Interviewer: The target is an ABM domain-containing protein from Alphaproteobacteria: MTLILAGTIRIAPERLADLRPHLRAQVENTRAEPGCLDYALTEDPLDPGLIRVYEHFESEAALEHHRATPHMAAWRAACAELGVHGRDLQSFDISAYRKI

The starting antibody Fv, numbered sequentially along each chain, is: VH: QVQLVQSGAELKKPGSSVKVSCKASGYFPTYFVINWVKQAPGQGLEWIGRIDSGLGSTHYNQDFKDKATLTVDKSTNTAYMELSSLRSEDTAVYYCARFLRQSLVDWGQGTLVTVSS VL: DIQMTQSPSTLSASVGDRVTITCKASENRNFHTSWYQQKPGKAPKLLIYGDSNLHTGVPSRFSGSGSGTDFTLTISSLQPDDFATYYCGQGTNDGFTFGQGTKVEVK

The predicted pose of the binder on its target:
């Protein structure tokens, strides 16, 4: 079964420009992980400082690998430094999907 | 745009070993995953294994786990594949390729390894 | 392990033909399929990723479709540059698996 993690995180709007290089690096590095099916950190077009999170991993083991990467450690450090807060994520177990 | 440049062709005797390099150049992310692929003469593509630039984590095709050893030098952005105990069936072109979005997005030019007595 | 079965193994076609190559995964793990083109003496190059997304610089006559276990590469109007061998593949945490290839050759 695959896993989707979806939800939001927040940053003060005035710190958003400082976060953007870290958003890019985290997305680029995570999309190179073999167990990552898709990964996105997107700015909400109507709510400055709200970041929409979408993560799709092929298994729990893939998610555990992701959590142990150096780029994940760098991301956590950047989030702490820039005051990222309000993490509100849900995990969904996915048995199958189809194209519509 | 990432370019992968591999080391030159090798002519080897049975029982010896060979180390093929794959150097990344241009802009690329701090985390990258290099896959190695074998193509024997007239044959299709066969995946050998991969290595990441993070912790140097490796994963091998079971058919190659006693044949290939993958390493990476992050300071030079160079991945290496060593093939040991070479035999005639190891004669092939070997490619390195960068993994992204479940795909091999950038490929090296290939390295011909010829094993003959 | 996922196995990818590609058909046909060889396809004879003329310039202007619509060419269809299929690839079947041995099981549905919700993995995405990619497609590669290889010419003699050259490295493979990526055509399609994520089942249906055209890689940068690939002509729009190439398209990918499918999901689950059944995937298709289509060339809408074959050009002289398209005579080559094509491979499908799936890349996962367990590794990377290629189809056995389809050679598209001049009729």
């Amino acid at each position: 079964m695959t896993l989707i993690l979806a939800g939001t995180i927040r940053i003060a709007p005035e710190r958003l420009a400082d976060l953007r290089p870290h958003l890019r690096a985290q997305v680029e590095n995570t999309r190179a992980e073999p167990g990552c099916l898709d990964y996105a950190l997107t700015e909400d077009p109507l709510d400055p400082g709200l970041i929409r999170v979408y993560e799709h991993f092929e298994s729990e083991a893939a998610l555990e690998h992701h959590r142990a990467t150096p780029h994940m450690a760098a991301w956590r450090a950047a989030c702490a430094e820039l005051g990222v807060h309000g993490r509100d994520l849900q995990s969904f177990d996915i048995s199958a999907y189809r194209k519509i | 745009q990432v370019q992968l440049v591999q080391s030159g062709a090798e002519l080897k005797k049975p029982g010896s070993s060979v180390k093929v390099s794959c150097k990344a150049s241009g802009y690329f992310p701090t985390y990258f995953v290099i896959n190695w692929v074998k193509q024997a003469p007239g044959q299709g593509l066969e995946w050998i294994g991969r290595i990441d630039s993070g912790l140097g984590s490796t994963h091998y095709n079971q058919d190659f786990k006693d044949k290939a050893t993958l390493t990476v030098d992050k300071s030079t952005n160079t991945a290496y594949m060593e093939l040991s105990s070479l035999r005639s069936e190891d004669t092939a072109v070997y490619y390195c390729a960068r993994f992204l979005r479940q795909s091999l997005v950038d490929w090296g030019q290939g390295t011909l390894v010829t094993v003959s007595s | 392990d996922i196995q990818m079965t590609q058909s046909p193994s060889t396809l004879s076609a003329s310039v202007g033909d619509r060419v269809t190559i299929t690839c079947k995964a041995s099981e549905n793990r919700n993995f995405h399929t990619s497609w590669y083109q290889q010419k003699p003496g050259k490295a493979p190059k990526l055509l399609i990723y994520g089942d249906s997304n055209l890689h940068t610089g690939v002509p729009s006559r190439f398209s990918g479709s499918g999901s689950g276990t059944d995937f298709t590469l289509t060339i809408s109007s074959l050009q002289p540059d398209d005579f080559a061998t094509y491979y499908c593949g799936q890349g996962t945490n367990d590794g990377f698996t290629f189809g056995q290839g389809t050679k598209v050759e001049v009729k």

Designer: All structures and binding outcomes here are computed, not measured.

Interviewer: Tell me whether heavy-chain p.Ser57Ala with light-chain p.Asn30Met affects binding.

Designer: It isn't predicted to. Heavy-chain 57 makes no lasting contact either way. Light-chain Met30 trades a hydrogen bond to target Ser95's backbone for broader packing and a backbone bond to target Tyr97, perhaps an even exchange.

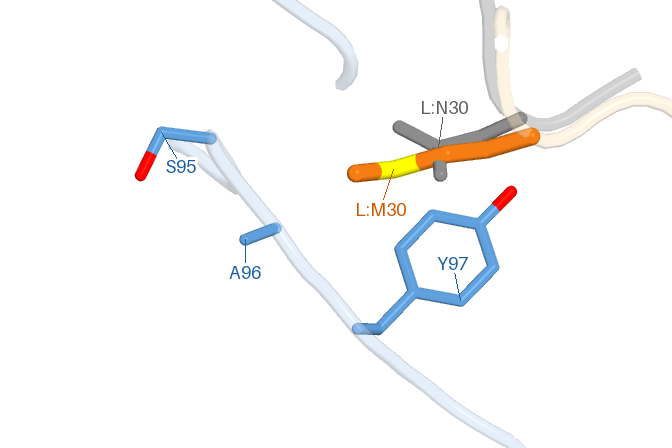
Light-chain p.Asn30Met beside target Ser95, Ala96 and Tyr97, with the old side chain gray, the new orange and the target blue. Throughout, dashed lines are the polar contacts of just the one model drawn; the text counts only contacts that most of the models share.

Interviewer: What's the effect of heavy-chain p.Tyr31His with light-chain p.Thr92Ile?

Designer: Negative, and strongly so in the prediction, which finds no reliable binding position. Heavy-chain Tyr31, in CDR-H1, normally rests against target Asn29, Ala32, Glu33 and His71. Histidine may be too small to substitute, though the light-chain replacement could contribute.

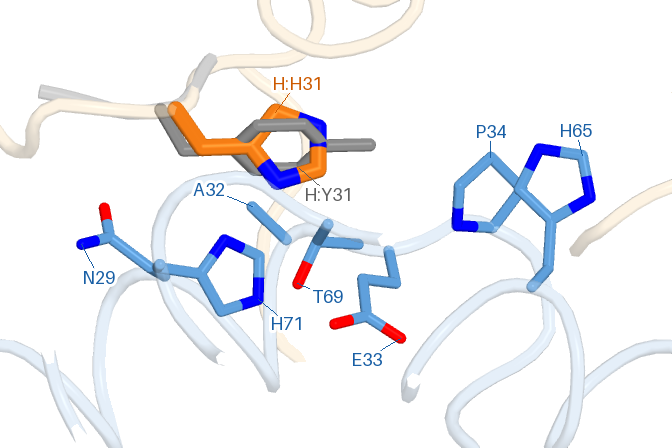
Heavy-chain p.Tyr31His near target Asn29, Ala32, Glu33 and His71.

Interviewer: Would light-chain p.Phe31His with p.Thr92Ser be expected to raise or lower binding?

Designer: Raise it, most likely, and this mutant becomes the parent sequence. Light-chain Phe31 packs against target Glu58, whereas histidine only grazes it; position 92 stays peripheral. A polar ring may suit that acidic neighbour, but the contacts don't explain the gain.

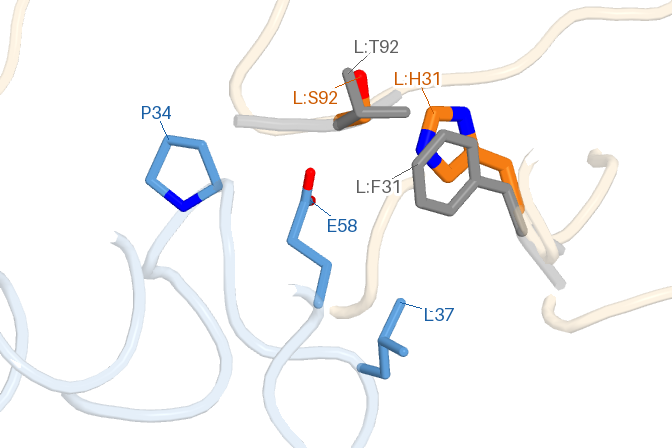
Light-chain p.Phe31His and p.Thr92Ser near target Pro34, Leu37 and Glu58.

Interviewer: Is heavy-chain p.Tyr31Asp with p.Arg50Tyr predicted to strengthen or weaken binding?

Designer: To weaken it greatly, leaving no dependable complex. Aspartate would put negative charge near target Glu33, and heavy-chain Arg50's packing on target Pro34 is also at stake.

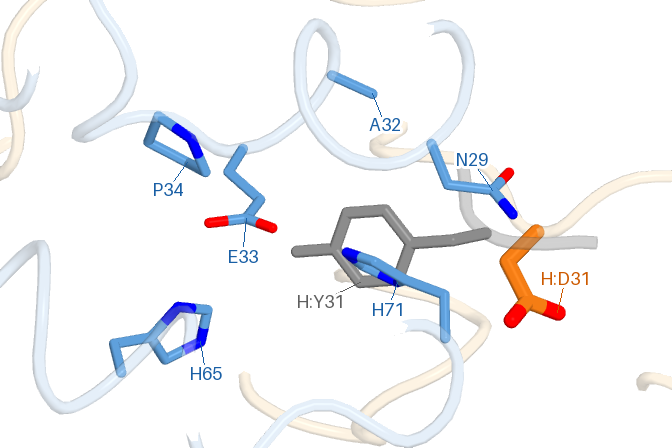
Heavy-chain p.Tyr31Asp, overlaid on the parent's pose, near target Asn29, Glu33 and Pro34.

Interviewer: Say whether heavy-chain p.Tyr31Asp with p.Arg101Gln hurts or helps.

Designer: It hurts predicted binding badly, and the placement is again uncertain. Glutamine would remove the like-charge pairing of heavy-chain Arg101 with target Arg31, but any relief seems outweighed by losing the tyrosine.

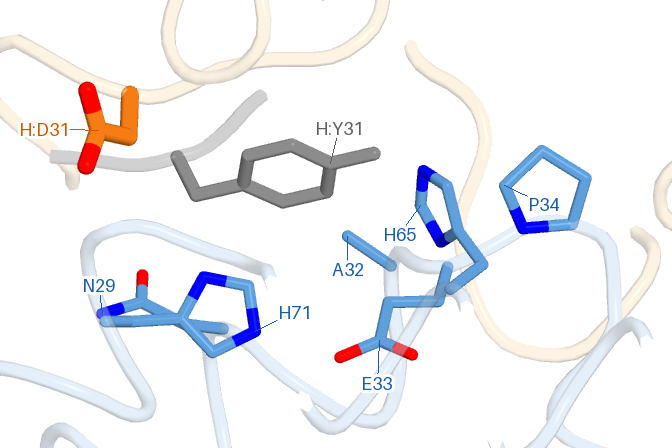
Heavy-chain p.Tyr31Asp, overlaid on the parent's pose, near target Ala32, Glu33 and His71.

Interviewer: Does the antibody bind better with heavy-chain p.Pro29Ile and light-chain p.Ser52Tyr?

Designer: No, far worse in the model, with no trustworthy arrangement. Heavy-chain Pro29 lies against target Glu28 and may stiffen CDR-H1, while light-chain Ser52 only brushes target Lys99. Either replacement could be responsible.

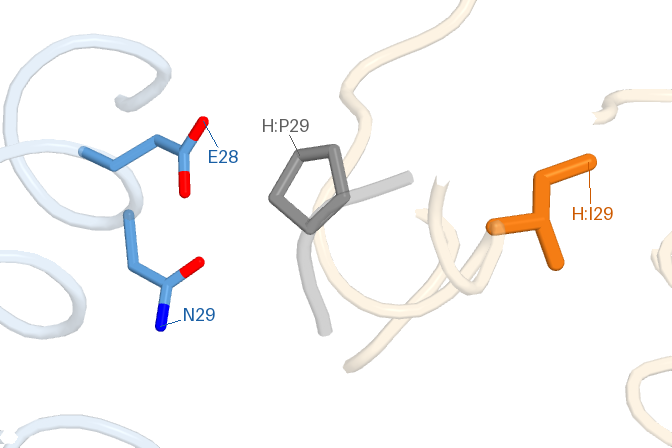
Heavy-chain p.Pro29Ile, overlaid on the parent's pose, beside target Glu28 and Asn29.

Interviewer: Tell me whether heavy-chain p.Thr30Arg with light-chain p.Asn30Gly affects binding.

Designer: It seems to: predicted binding weakens. Heavy-chain Thr30 and Tyr31 both lose their hydrogen bonds to target Asn29, which arginine hardly reaches. Light-chain Gly30 swaps packing on target Tyr97 for a backbone bond, apparently without compensating.

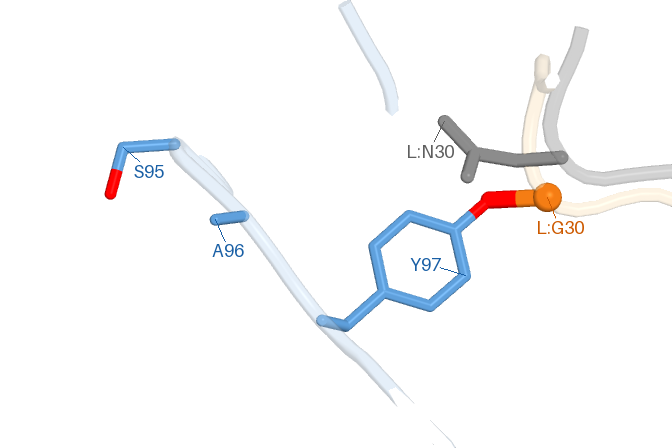
Light-chain p.Asn30Gly beside target Ser95, Ala96 and Tyr97.

Interviewer: What's the effect of heavy-chain p.Tyr31Ser with p.Gln102Phe?

Designer: Sharply negative, by prediction, with no credible docking. Serine probably cannot fill the tyrosine's space, and phenylalanine adds bulk where heavy-chain Gln102 meets target Leu37.

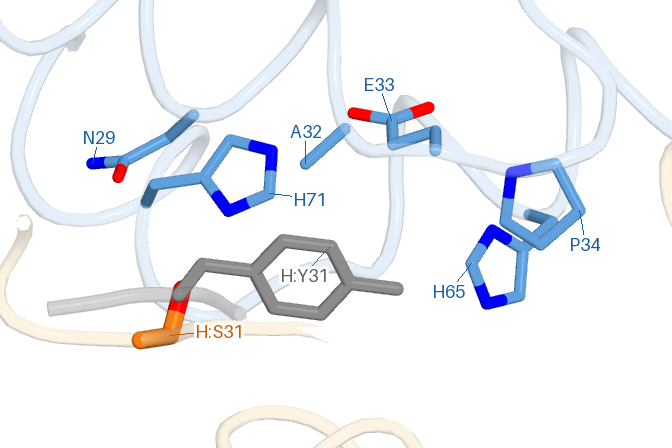
Heavy-chain p.Tyr31Ser, overlaid on the parent's pose, near target Asn29, Ala32 and His71.

Interviewer: Would light-chain p.Asn30His with p.Ser52Trp be expected to raise or lower binding?

Designer: Neither, most likely. The histidine adds packing on target Thr2 and hydrogen bonds with target Ser95 and Tyr97. The tryptophan leans on target Lys99, but light-chain Asp51 loses its salt bridge there, so the changes may cancel.

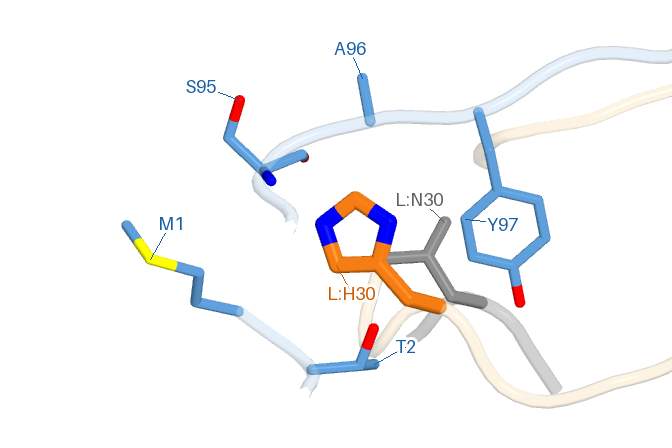
Light-chain p.Asn30His beside target Thr2, Ser95 and Tyr97.

Interviewer: Is heavy-chain p.Arg50Ser with p.Gly54Asn predicted to strengthen or weaken binding?

Designer: To weaken it. In CDR-H2, the short serine gives up arginine's contact with target Pro34. The asparagine sits closer against target Pro70 than glycine does, but that seems insufficient.

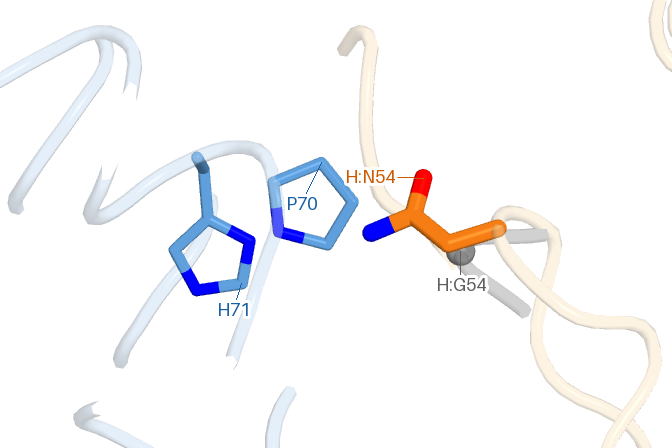
Heavy-chain p.Gly54Asn beside target Pro70 and His71.

Interviewer: Say whether heavy-chain p.Tyr27Gln with p.Tyr31Arg hurts or helps.

Designer: It hurts severely in the prediction, and no convincing complex emerges. Heavy-chain Tyr27 has no consistent target contact in the parent sequence, so suspicion falls on heavy-chain 31, where flexible arginine poorly mimics a flat ring.

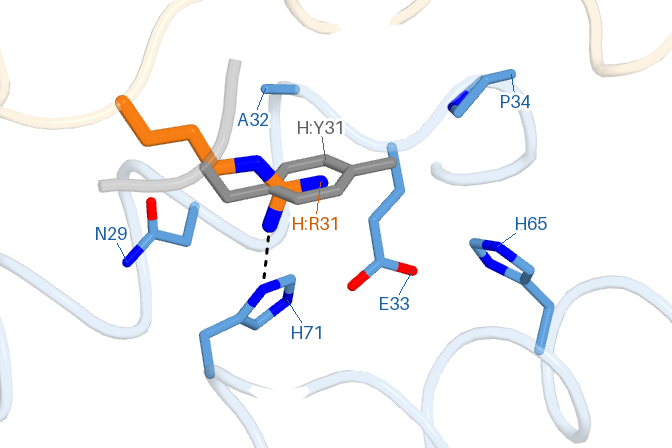
Heavy-chain p.Tyr31Arg near target Asn29, Ala32, Glu33 and His71.

Interviewer: Does the antibody bind better with heavy-chain p.Leu55Ile and light-chain p.Asn93Phe?

Designer: Yes, it's predicted to, and both replacements join the parent sequence. Heavy-chain 55 stays out of steady contact. In CDR-L3, phenylalanine gives up asparagine's backbone bond to target Pro34 but keeps the packing and reaches the target helix at Ala61, Ala62 and His65. Heavy-chain Gln102 also gains hydrogen bonds to the target backbone at Glu33, Gly35 and Cys36. Covering that partly nonpolar patch plausibly helps, though neither replacement appears alone.

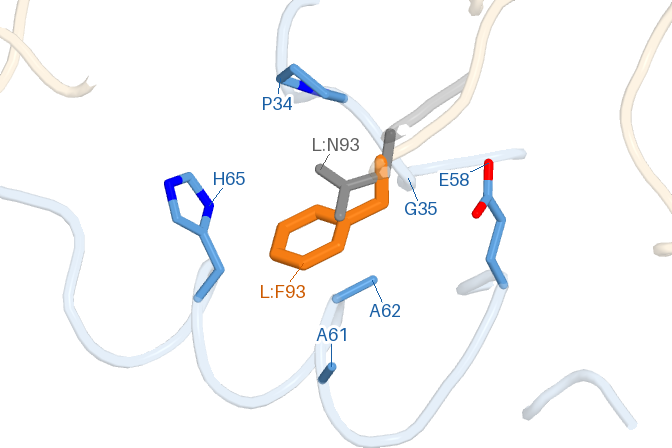
Light-chain p.Asn93Phe near target Pro34, Ala61, Ala62 and His65.

Interviewer: Tell me whether heavy-chain p.Phe99Leu with light-chain p.His32Arg affects binding.

Designer: Not appreciably, in the model. Leucine loses target Glu33 but still covers Pro34, perhaps the more important contact. Arginine touches target Leu37 as histidine does.

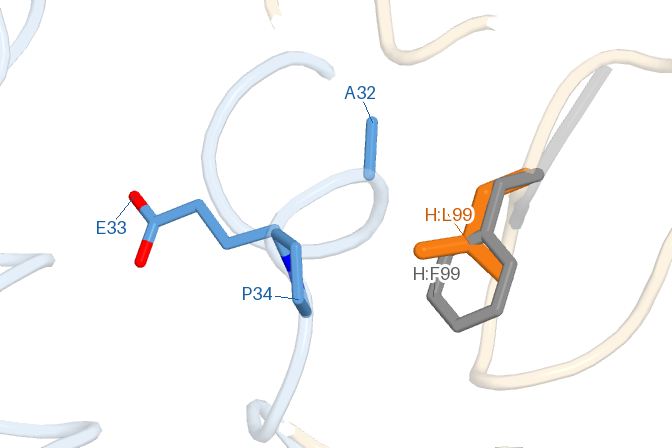
Heavy-chain p.Phe99Leu beside target Ala32, Glu33 and Pro34.

Interviewer: What's the effect of heavy-chain p.Leu100Ile with light-chain p.His32Arg?

Designer: Neutral, as computed. Isoleucine largely withdraws from target Arg31 and Ala32, while the arginine adds packing and a hydrogen bond with target Tyr97. These may offset each other, or both matter little.

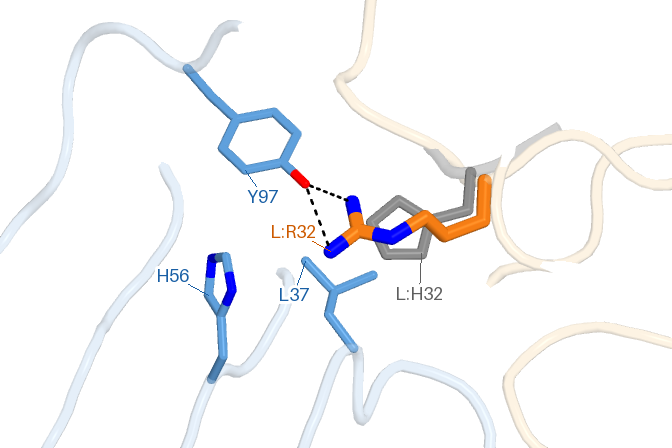
Light-chain p.His32Arg near target Leu37, His56 and Tyr97.

Interviewer: Would heavy-chain p.Asp52Glu with p.Leu100Ile be expected to raise or lower binding?

Designer: Raise it, most likely, making this mutant the parent sequence. The aspartate only skims target His65; glutamate, one carbon longer, hydrogen-bonds to it and packs against target Pro34. Isoleucine again loosens its contacts, although heavy-chain Arg101 regains packing on target Arg31. I infer that glutamate's reach helps, but it isn't isolated.

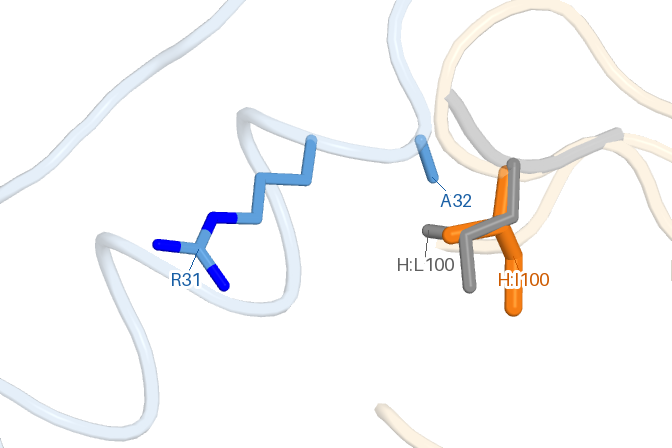
Heavy-chain p.Leu100Ile beside target Arg31 and Ala32.

Interviewer: Is heavy-chain p.Tyr31Arg with p.Arg101Ala predicted to strengthen or weaken binding?

Designer: To weaken it greatly. The new arginine packs only on target Asn29, losing the tyrosine's backbone bond and its contacts with target Ala32, Glu33 and His71. Alanine keeps the backbone bond to target Arg31 but sheds both the like charge and the packing.

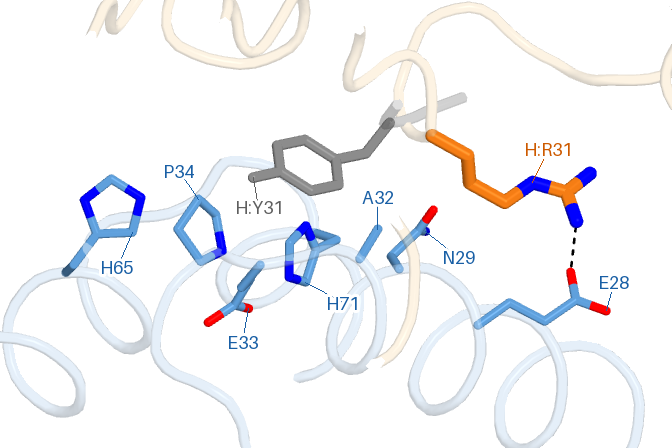
Heavy-chain p.Tyr31Arg near target Asn29, Ala32, Glu33 and His71.

Interviewer: Say whether heavy-chain p.Pro29His with p.Arg101Ala hurts or helps.

Designer: It hurts predicted binding. Histidine hydrogen-bonds to target Glu28 and reaches target Ala25, but sacrifices proline's packing and perhaps its rigidity. Alanine again loses packing on target Arg31, so the blame can't be assigned.

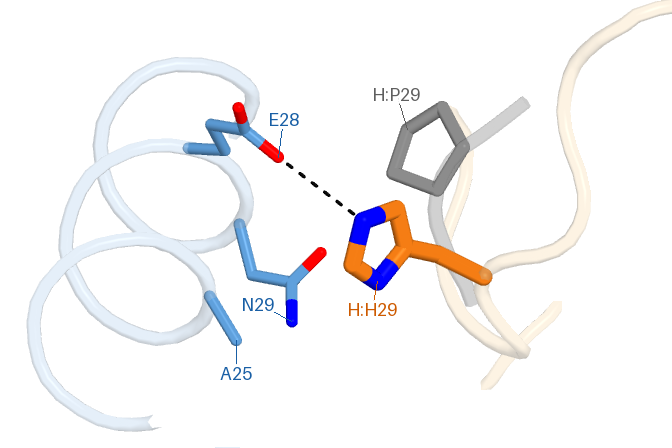
Heavy-chain p.Pro29His beside target Ala25, Glu28 and Asn29.

Interviewer: Which design comes out best?

Designer: The one with heavy-chain p.Asp52Glu, p.Leu55Ile and p.Leu100Ile, plus light-chain p.Phe31His, p.Thr92Ser and p.Asn93Phe. It is predicted to bind far better than the start, with a confidently modelled interface: VH: QVQLVQSGAELKKPGSSVKVSCKASGYFPTYFVINWVKQAPGQGLEWIGRIESGIGSTHYNQDFKDKATLTVDKSTNTAYMELSSLRSEDTAVYYCARFIRQSLVDWGQGTLVTVSS VL: DIQMTQSPSTLSASVGDRVTITCKASENRNHHTSWYQQKPGKAPKLLIYGDSNLHTGVPSRFSGSGSGTDFTLTISSLQPDDFATYYCGQGSFDGFTFGQGTKVEVK

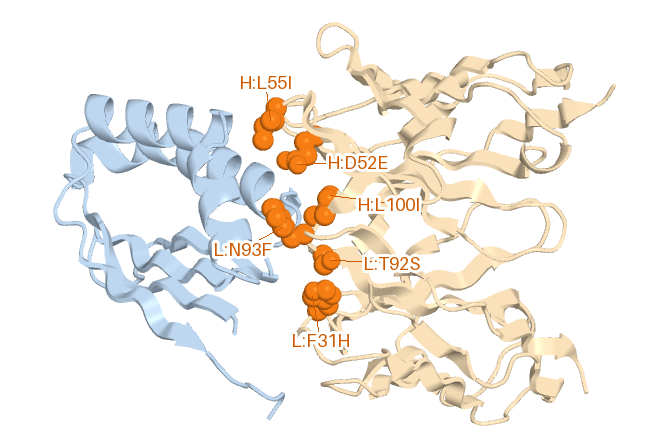
The final complex, with the target pale blue, the antibody pale orange and the changed side chains as orange spheres.

Interviewer: What does this target want from a binder?

Designer: The predictions favor surrounding target Pro34 with heavy-chain Val33, Arg50, Glu52 and Phe99 and light-chain Phe93. They favor an aromatic ring at light-chain 93 against target Ala61, Ala62 and His65, and a long hydrogen-bond acceptor at heavy-chain 52 for that same histidine. Heavy-chain Gln102 supplies polar bonds to the target loop's backbone, while heavy-chain Pro29, Thr30 and Tyr31 hold the target helix at Glu28 and Asn29.

Light-chain 30 and 32 look more tolerant, although extra contacts there bring no predicted gain. Avoid shortening heavy-chain Arg50, disturbing heavy-chain Pro29 or Thr30, or assuming that removing heavy-chain Arg101's charge will help. These inferences all come from paired replacements, but the most consistent is to keep heavy-chain Tyr31: every mutant lacking it is predicted to bind far worse.